# Reading an antibody interface on a streptococcal carboxypeptidase

The target is D-alanyl-D-alanine carboxypeptidase from Streptococcus, possibly just one domain of it: MAGAAFVAHSNESGMSIITVIINAEHTDTDDYARFTATNDLLNYVVYHWESKTVAKKGQDIDKSQANVLDGKSKQVSAVAKSDFNIIQKIDDDNTKHIKVSTNQIQAPVKSGDKVGTATFEDNTLVGEGYLPDQGMPSMELVAGKEVKKSFFLKVWWNHFVTFVNEKL

The starting binder is an antibody Fv: VH: QVQLVQSGAEVKKPGASVKVSCKASGYTFTSDLMHWVRQAPGQGLEWMGRINPKTGIAKYAPRLQDRVTMTRDTSTSTVYMELSSLRSEDTAVYYCARFNLDYGPLEYWGQGTTVTVSS VL: DVVMTQSPLSLPVTLGQPASISCKSSQSLPIIQGRTILNWFQQRPGQSPRRLIYEVSKRDSGVPDRFSGSGSGTDFTLKISRVEAEDVGVYYCMQMLNHRLTFGQGTRLEIK

Here is the predicted structure of the unmutated complex.
């Protein structure tokens, strides 16, 4: 049974990491309790993990788009609201574990409007995983640009109005 | 005995490239990271970046990332640091240093490689 | 980017007297279960740097016990209880944040 640990870290660059109890790889509960106090376990965990930036503020994840109803564009890029960081073993590739969910939104859309969420779904968790009040790491996705309402609806409305007027 | 043996001194002209090697022995080459640190004459230490010999993945200091490339050859237990578009300010001693993943960064250092960039 | 600032930059000391070198970080360094990655290095004239202290206060093998490290948050100190002639050199602090390293400017210790 392999344990996972997070480097506890607070800085002004926006990364926050909470140190959790390590689920050590042992066959005995007494060994687990003793092992969490040893410098050797902490040395292994401290140096083997990193913070990986999935997306910087304003960057899209895997070219994700949100559908725009009645917009001049049918889609708008869904970009990170702020830096989205995950905790992983050094040099791991977790890009396939980032799940993006976007909403269909109504035009007009302003830059910065919420359009979805990206979540890190870590299928390699051992033990209880994240703390109950933390949930899986996630990041709000916002519209990367403005999308104005389509004049198509105005043109259709004008044709309808013209048609009605001609028939009375 | 952990040993990090670097290639010999180099003299280069501005605009050229230099490739410094660091051969590791006395430990499992792929078990730890290798860092590069340089020191200009009379100056302090400047971190350049690191390479993970297991994966070949390197990460560089932002000021150098456009000009530095780190690679490794696991068959010879050797890491390489290449710095391109050399300037006189790149005159320095270049060190490799092991990041021991159990006991932290820069536990053991190579002997250093002097690179002189002159017109 | 974390900036490490050492003081003093030049430290003349009489043999047998104590020496103290300060290292301040531009932001609080992370604490991982009571541990902070702040290291001290010694570079004797003409030599490669040598790690003396890791994780604030832990001495590497072969480092004399007259060297001690302390500190937390943004303020860290290296002390030499009784300076010997062999202690001449430049001392650097270094921090690691997310596997990126930054050094202080160095403190040159000299015997006066």
């Amino acid at each position: 049974m392999a344990g996972a640990a997070f480097v506890a870290h607070s800085n002004e660059s926006g990364m926050s990491i909470i140190t959790v109890i390590i689920n050590a790889e042992h066959t005995d509960t007494d060994d687990y309790a003793r092992f969490t106090a040893t410098n050797d376990l902490l040395n292994y965990v401290v140096y083997h993990w990193e913070s990986k930036t999935v997306a910087k503020k304003g960057q899209d994840i895997d070219k994700s788009q949100a559908n725009v109803l009645d917009g001049k564009s049918k889609q708008v890029s869904a970009v990170a609201k702020s830096d989205f960081n995950i905790i992983q073993k050094i040099d791991d590739d977790n890009t396939k574990h980032i799940k993006v969910s976007t909403n269909q939104i109504q035009a007009p859309v302003k830059s910065g409007d919420k359009v979805g969420t990206a979540t890190f779904e870590d299928n390699t968790l051992v033990g209880e995983g994240y703390l109950p009040d933390q949930g899986m790491p996630s990041m709000e996705l916002v519209a990367g640009k403005e999308v104005k309402k389509s004049f198509f609806l105005k043109v259709w409305w004008n044709h309808f109005v013209t048609f009605v007027n001609e028939k009375l | 005995q952990v040993q990090l043996v670097q290639s010999g001194a180099e003299v280069k002209k501005p605009g050229a490239s230099v490739k410094v090697s660091c051969k590791a022995s006395g430990y499992t080459f792929t078990s730890d990271l290798m860092h590069w640190v340089r020191q200009a004459p009379g100056q302090g230490l400047e971190w350049m970046g690191r390479i993970n010999p297991k994966t070949g993945i390197a990460k560089y200091a932002p000021r150098l990332q456009d000009r530095v490339t780190m690679t490794r050859d696991t068959s010879t237990s050797t890491v390489y640091m290449e710095l391109s578009s050399l300037r006189s300010e790149d005159t320095a001693v270049y060190y490799c240093a092991r990041f021991n993943l159990d006991y932290g960064p820069l536990e053991y250092w190579g002997q250093g490689t002097t690179v002189t960039v002159s017109s | 980017d974390v900036v490490m600032t050492q003081s003093p930059l030049s430290l003349p000391v009489t043999l047998g007297q104590p020496a103290s070198i300060s290292c301040k970080s531009s932001q609080s360094l992370p604490i991982i279960q009571g541990r902070t990655i702040l290291n001290w290095f010694q570079q004797r004239p003409g030599q490669s740097p040598r790690r003396l202290i890791y994780e604030v206060s832990k001495r590497d093998s072969g480092v004399p016990d007259r060297f001690s490290g302390s500190g937390s948050g943004t303020d860290f100190t290296l002390k030499i209880s009784r300076v010997e002639a062999e202690d001449v050199g430049v001392y650097y602090c270094m921090q690691m944040l997310n596997h990126r390293l930054t050094f202080g400017q160095g403190t040159r210790l000299e015997i006066k």

The site spans a helical stretch of the target, including N43, V46, Y47 and H48, strand residues such as E12 and E50, and a loop carrying I90 and D91. In the starting design, VH meets the I90–D91 loop and E50, VL lies along the helix and nearby strands, and both chains reach Y47.

Binder residues always carry a VH or VL label here, and unlabelled residues belong to the target. Numbering runs sequentially along each chain, without an antibody numbering scheme. All structures and binding effects below are model predictions, not experimental findings. Each variant is compared with the parent, meaning the best design so far.

## Around the target's D91 and Y47

Q: Is a variant with R to K at VH position 50 and F to L at VH position 99 predicted to outperform the parent at binding?

A: No, it is predicted to underperform badly. In the parent, VH R50 forms a salt bridge with D91, and VH F99 rests against Y47. The variant cannot be placed reliably on the target. Lysine keeps the charge but lacks arginine's broad hydrogen-bonding tip, while leucine gives up the aromatic ring. Either change could be responsible, and neither is kept.

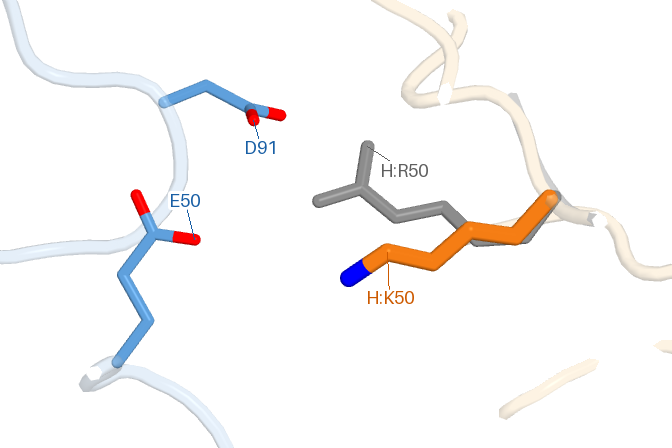
R to K at VH position 50, laid onto the parent's pose, with the old side chain gray, the new one orange and target E50 and D91 blue. Here and below, any dashes link polar atoms that lie close in one sampled model; the description keeps to bonds found in a majority of the models.

Q: Does P to L at VH position 105 gain or lose predicted affinity?

A: It loses a great deal of predicted affinity, so the parent stands. VH P105 only grazes Y47, and the leucine variant has no dependable bound structure. So slight a contact does not explain the loss. Proline restricts the backbone, and it may help shape CDR-H3 for its neighbours.

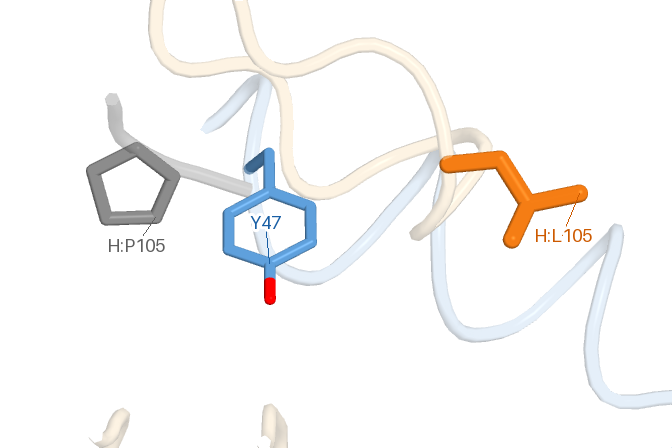
P to L at VH position 105 on the parent's pose, with target Y47.

Q: How do G to L at VH position 104 and I to L at VL position 37 alter modelled recognition of the target?

A: Modelled recognition worsens sharply, and both edits are dropped. VH G104 sits at the edge of Y47, while VL I37 nestles against V46 and Y47. The variant's own contacts are uncertain. Replacing glycine may crowd the loop, and moving isoleucine's branch may spoil its fit on the helix, but these effects cannot be separated.

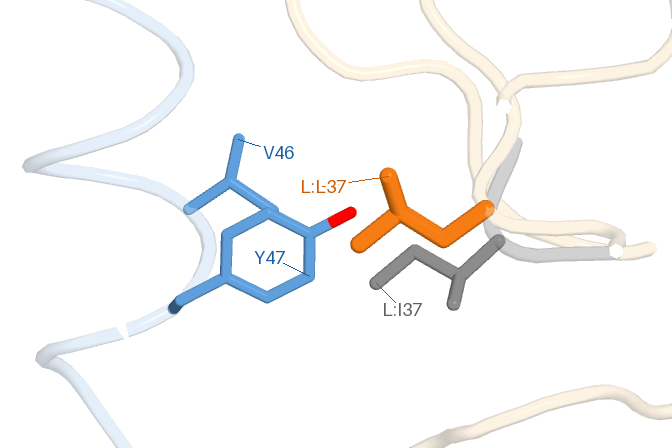
I to L at VL position 37 on the parent's pose, with target V46 and Y47.

Q: With K to H at VH position 59 and D to R at VH position 102, is the binder expected to hold on as well as before?

A: No, it is expected to hold on far less well, leaving the parent in place. VH K59 makes a salt bridge with E50, and VH D102 brushes N43, Y47 and H48. No convincing arrangement emerges for the variant. Histidine is shorter than lysine and mostly neutral, while arginine reverses aspartate's charge, so either edit might do harm.

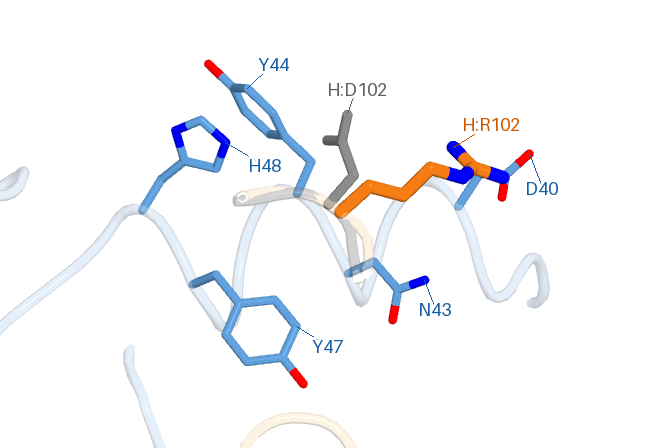
D to R at VH position 102 on the parent's pose, with target residues including N43, Y47 and H48.

Q: Does N to D at VH position 52, together with L to I at VH position 101, beat the parent in predicted binding?

A: No, predicted binding falls far short, and the pair is discarded. VH N52 hydrogen-bonds to D91, and VH L101 lies against Y47, H48 and I90. The variant yields no trustworthy contacts to compare. Aspartate could repel D91, and isoleucine, branching closer to the backbone, could fit poorly where leucine sits.

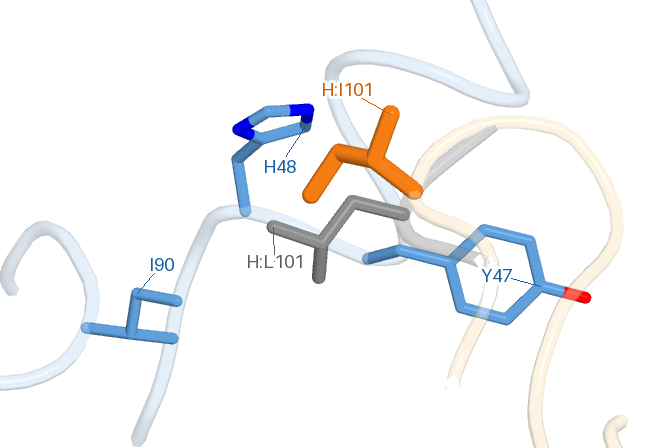
L to I at VH position 101 on the parent's pose, with target Y47, H48 and I90.

Q: Does computed affinity rise or fall with R to T at VH position 50?

A: Computed affinity falls steeply, so arginine stays. The variant has no well-defined placement. Threonine is short and uncharged and cannot replace the salt bridge to D91. This lone edit shows that the position matters in the model, probably because arginine supplies both reach and a complementary charge.

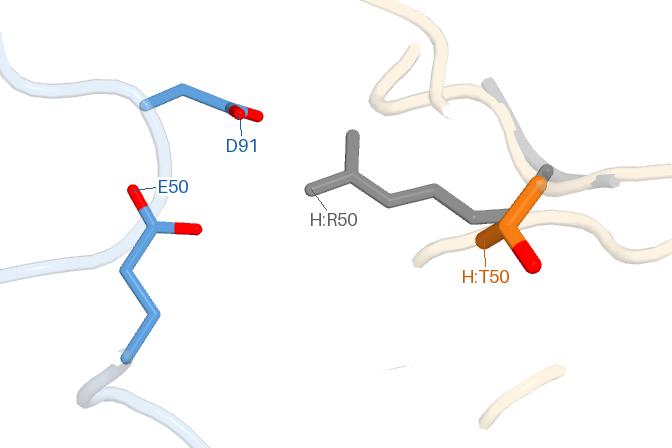
R to T at VH position 50 on the parent's pose, with target E50 and D91.

Q: What does L to H at VH position 101 do to predicted recognition?

A: Predicted recognition becomes much worse, and the parent is retained. Leucine's fit against Y47, H48 and I90 gives way to an unresolved binding mode. These rings and the aliphatic I90 offer a largely nonpolar surface, which plausibly suits leucine better than a flat, polar histidine.

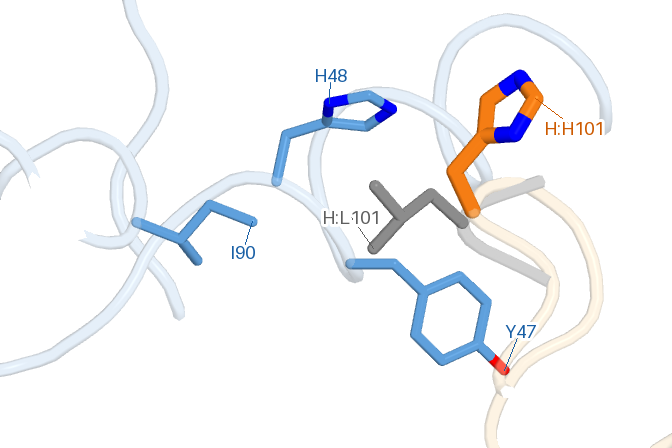
L to H at VH position 101 on the parent's pose, with target Y47, H48 and I90.

## Along CDR-H2 and CDR-H3

Q: Does a variant with T to L at VH position 55 and Y to K at VH position 103 hold on as well in the model?

A: Yes, it is predicted to hold on even better, and it becomes the parent. VH T55 hardly reaches D91, whereas VH L55 lies against it. VH position 103 skims Y47 both before and after. The binder also shifts, and VL I32 loses its contact with V46. Leucine's extra reach is a plausible contributor, but neither edit is tested alone.

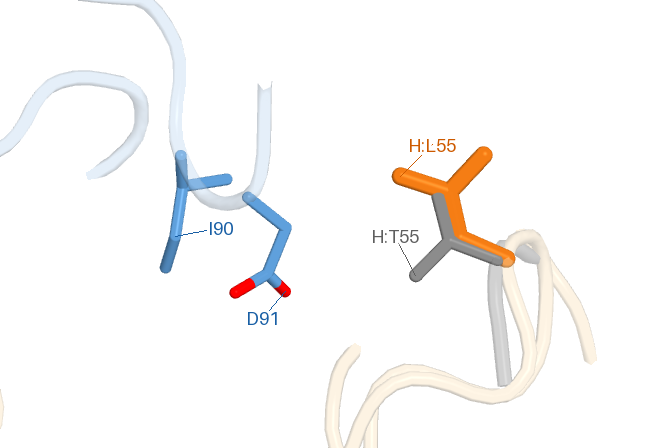
T to L at VH position 55, with the earlier binder laid onto the variant's pose beside target I90 and D91.

Q: Is D to L at VH position 102 predicted to outperform this parent?

A: No, it is predicted to underperform by a wide margin and is set aside. VH D102 makes only glancing contact with Y47 and H48, and the variant cannot be positioned with confidence. The contacts leave this unexplained. A small, acidic residue may support the loop's shape, which would also fit the earlier variant carrying arginine here.

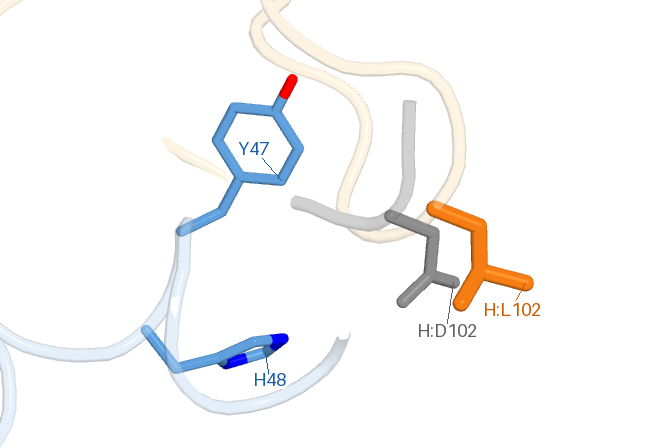
D to L at VH position 102 on the parent's pose, with target Y47 and H48.

Q: Do R to S at VH position 50 and I to L at VH position 57 add or cost modelled affinity?

A: They cost much of the modelled affinity, and neither goes forward. Both parent residues meet D91, VH R50 through its salt bridge and VH I57 through close packing. Where the variant sits is unclear. Losing arginine is the likely cause, given the threonine result, though the edit at VH position 57 may contribute.

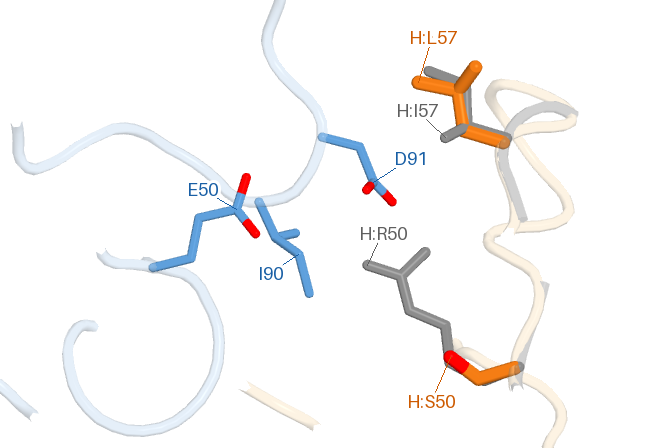
R to S at VH position 50 and I to L at VH position 57 on the parent's pose, with target E50, I90 and D91.

## The VL loops and their surroundings

Q: How does G to D at VL position 34 change predicted recognition?

A: Predicted recognition improves, and this variant becomes the parent. Neither glycine nor aspartate makes a consistent target contact here, but the binder shifts. VL R35 gains a salt bridge with E12 and leans on N39, while VL E55 comes near the like-charged D40. The benefit therefore looks indirect, perhaps because replacing a flexible glycine changes the preferred shape of CDR-L1.

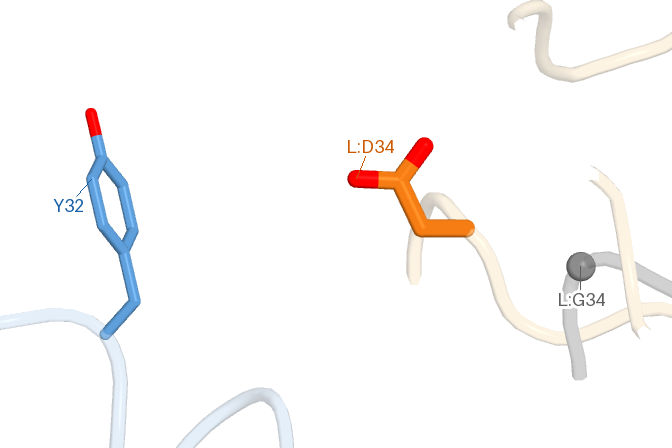
G to D at VL position 34, with target Y32.

Q: With R to K at VL position 35, is the binder expected to keep its hold?

A: Yes, it is expected to hold about as well, and the parent stays. Arginine bridges to E12 and touches N39 and L42. Lysine loses the bridge, keeps those other contacts, and sits against N43 with a hydrogen bond. One polar interaction may offset the other, suggesting that the E12 bridge is dispensable.

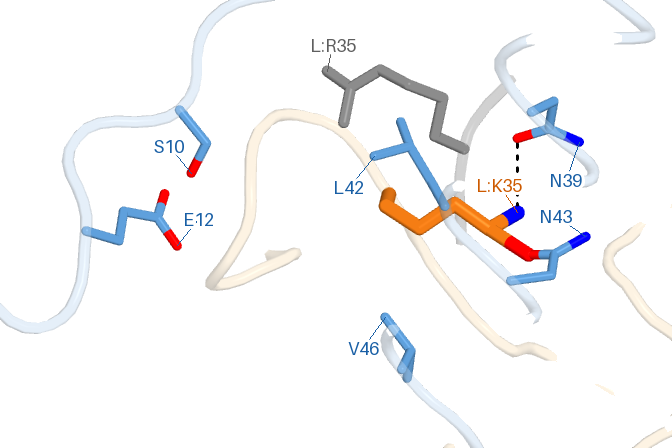
R to K at VL position 35, with target residues including E12, N39, L42 and N43.

Q: Does L to V at VL position 97 outperform the parent in computed binding?

A: No, they are predicted to perform alike, so leucine remains. VL L97 rests on S13, while the shorter valine has no lasting target contact. Elsewhere, VL R35 gains a backbone hydrogen bond to E12. The S13 contact may be worth little, or the new bond may compensate.

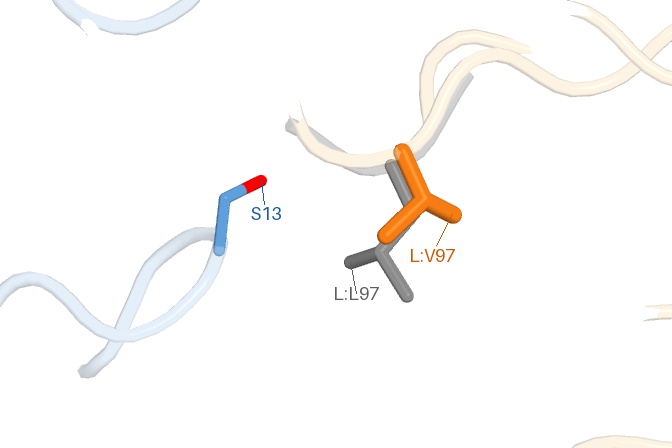
L to V at VL position 97, with target S13.

Q: Is affinity predicted to go up or down with F to W at VH position 99 and K to R at VL position 58?

A: Predicted affinity goes down, and the parent is unchanged. Tryptophan meets Y47 as phenylalanine does. VL K58 has a salt bridge with D40, but arginine only brushes D40 and N43. VL E55 moves away from D40 yet loses its packing against N43 and Y47, while VL I32 gains contact with L42. The lost bridge or the bulkier ring could each account for the drop.

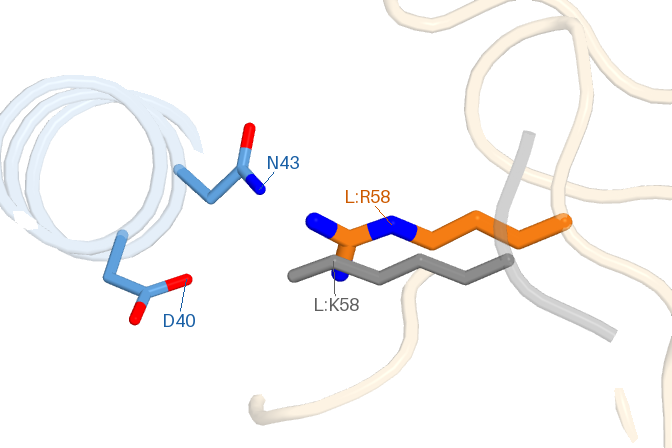
K to R at VL position 58, with target D40 and N43.

Q: How does L to S at VL position 29 affect modelled recognition?

A: Modelled recognition improves, and the edit is kept. Neither side chain steadily engages the target, but the neighbours change. VL Q33 now lies against E12 and hydrogen-bonds to the backbone of S13, and VL D34 forms a backbone-to-backbone hydrogen bond with N11. VL R35 loses its N39 contact. A small, polar residue may let CDR-L1 settle along the target's strand.

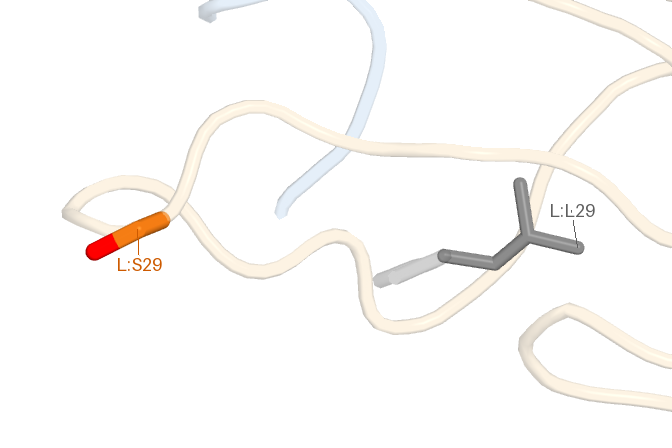
L to S at VL position 29, with the earlier binder laid onto the variant's pose.

## The whole interface

The best design of the series carries T to L at VH position 55, Y to K at VH position 103, L to S at VL position 29 and G to D at VL position 34. It is predicted to bind far better than the start, although confidence in its modelled interface is only moderate.

Its sequence is: VH: QVQLVQSGAEVKKPGASVKVSCKASGYTFTSDLMHWVRQAPGQGLEWMGRINPKLGIAKYAPRLQDRVTMTRDTSTSTVYMELSSLRSEDTAVYYCARFNLDKGPLEYWGQGTTVTVSS VL: DVVMTQSPLSLPVTLGQPASISCKSSQSSPIIQDRTILNWFQQRPGQSPRRLIYEVSKRDSGVPDRFSGSGSGTDFTLKISRVEAEDVGVYYCMQMLNHRLTFGQGTRLEIK

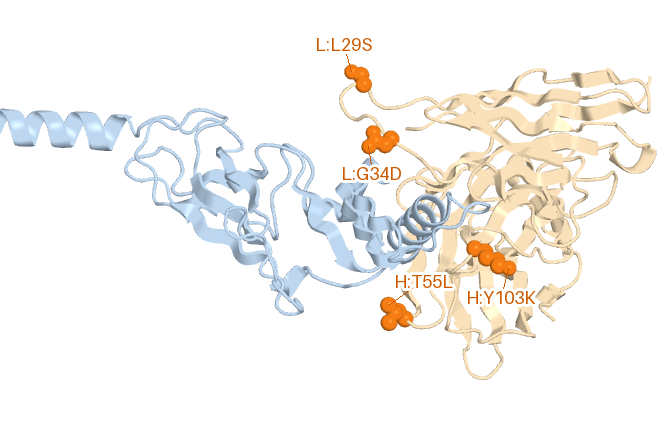
The whole final complex, with the target pale blue, the binder pale orange and side chains that differ from the start as orange spheres.

At the target's acidic D91 and E50, the predictions favor long, positive side chains: arginine at VH position 50 and, less certainly, lysine at VH position 59. VH N52 adds a neutral hydrogen-bonding partner, and VH L55 and VH I57 supply packing. Around Y47, they favor keeping the nonpolar set of VH F99, VH L101, VL I37 and VL M96, with VL H99 bonding to the target's backbone. Among all these, only VH R50 and VH L101 are tested by lone edits.

On the VL side, the predictions favor serine at position 29 and aspartate at position 34, apparently for how they present CDR-L1 to N11, E12 and S13. VL position 35 accepts arginine or lysine, and VL position 97 accepts leucine or valine. VL K58, opposite D40, looks worth keeping on the evidence of a paired edit.

The predictions argue against a short, neutral residue at VH position 50, a polar ring at VH position 101, and leucine in place of VH D102 or VH P105. Light contact with this target does not mean that a loop residue is free to change.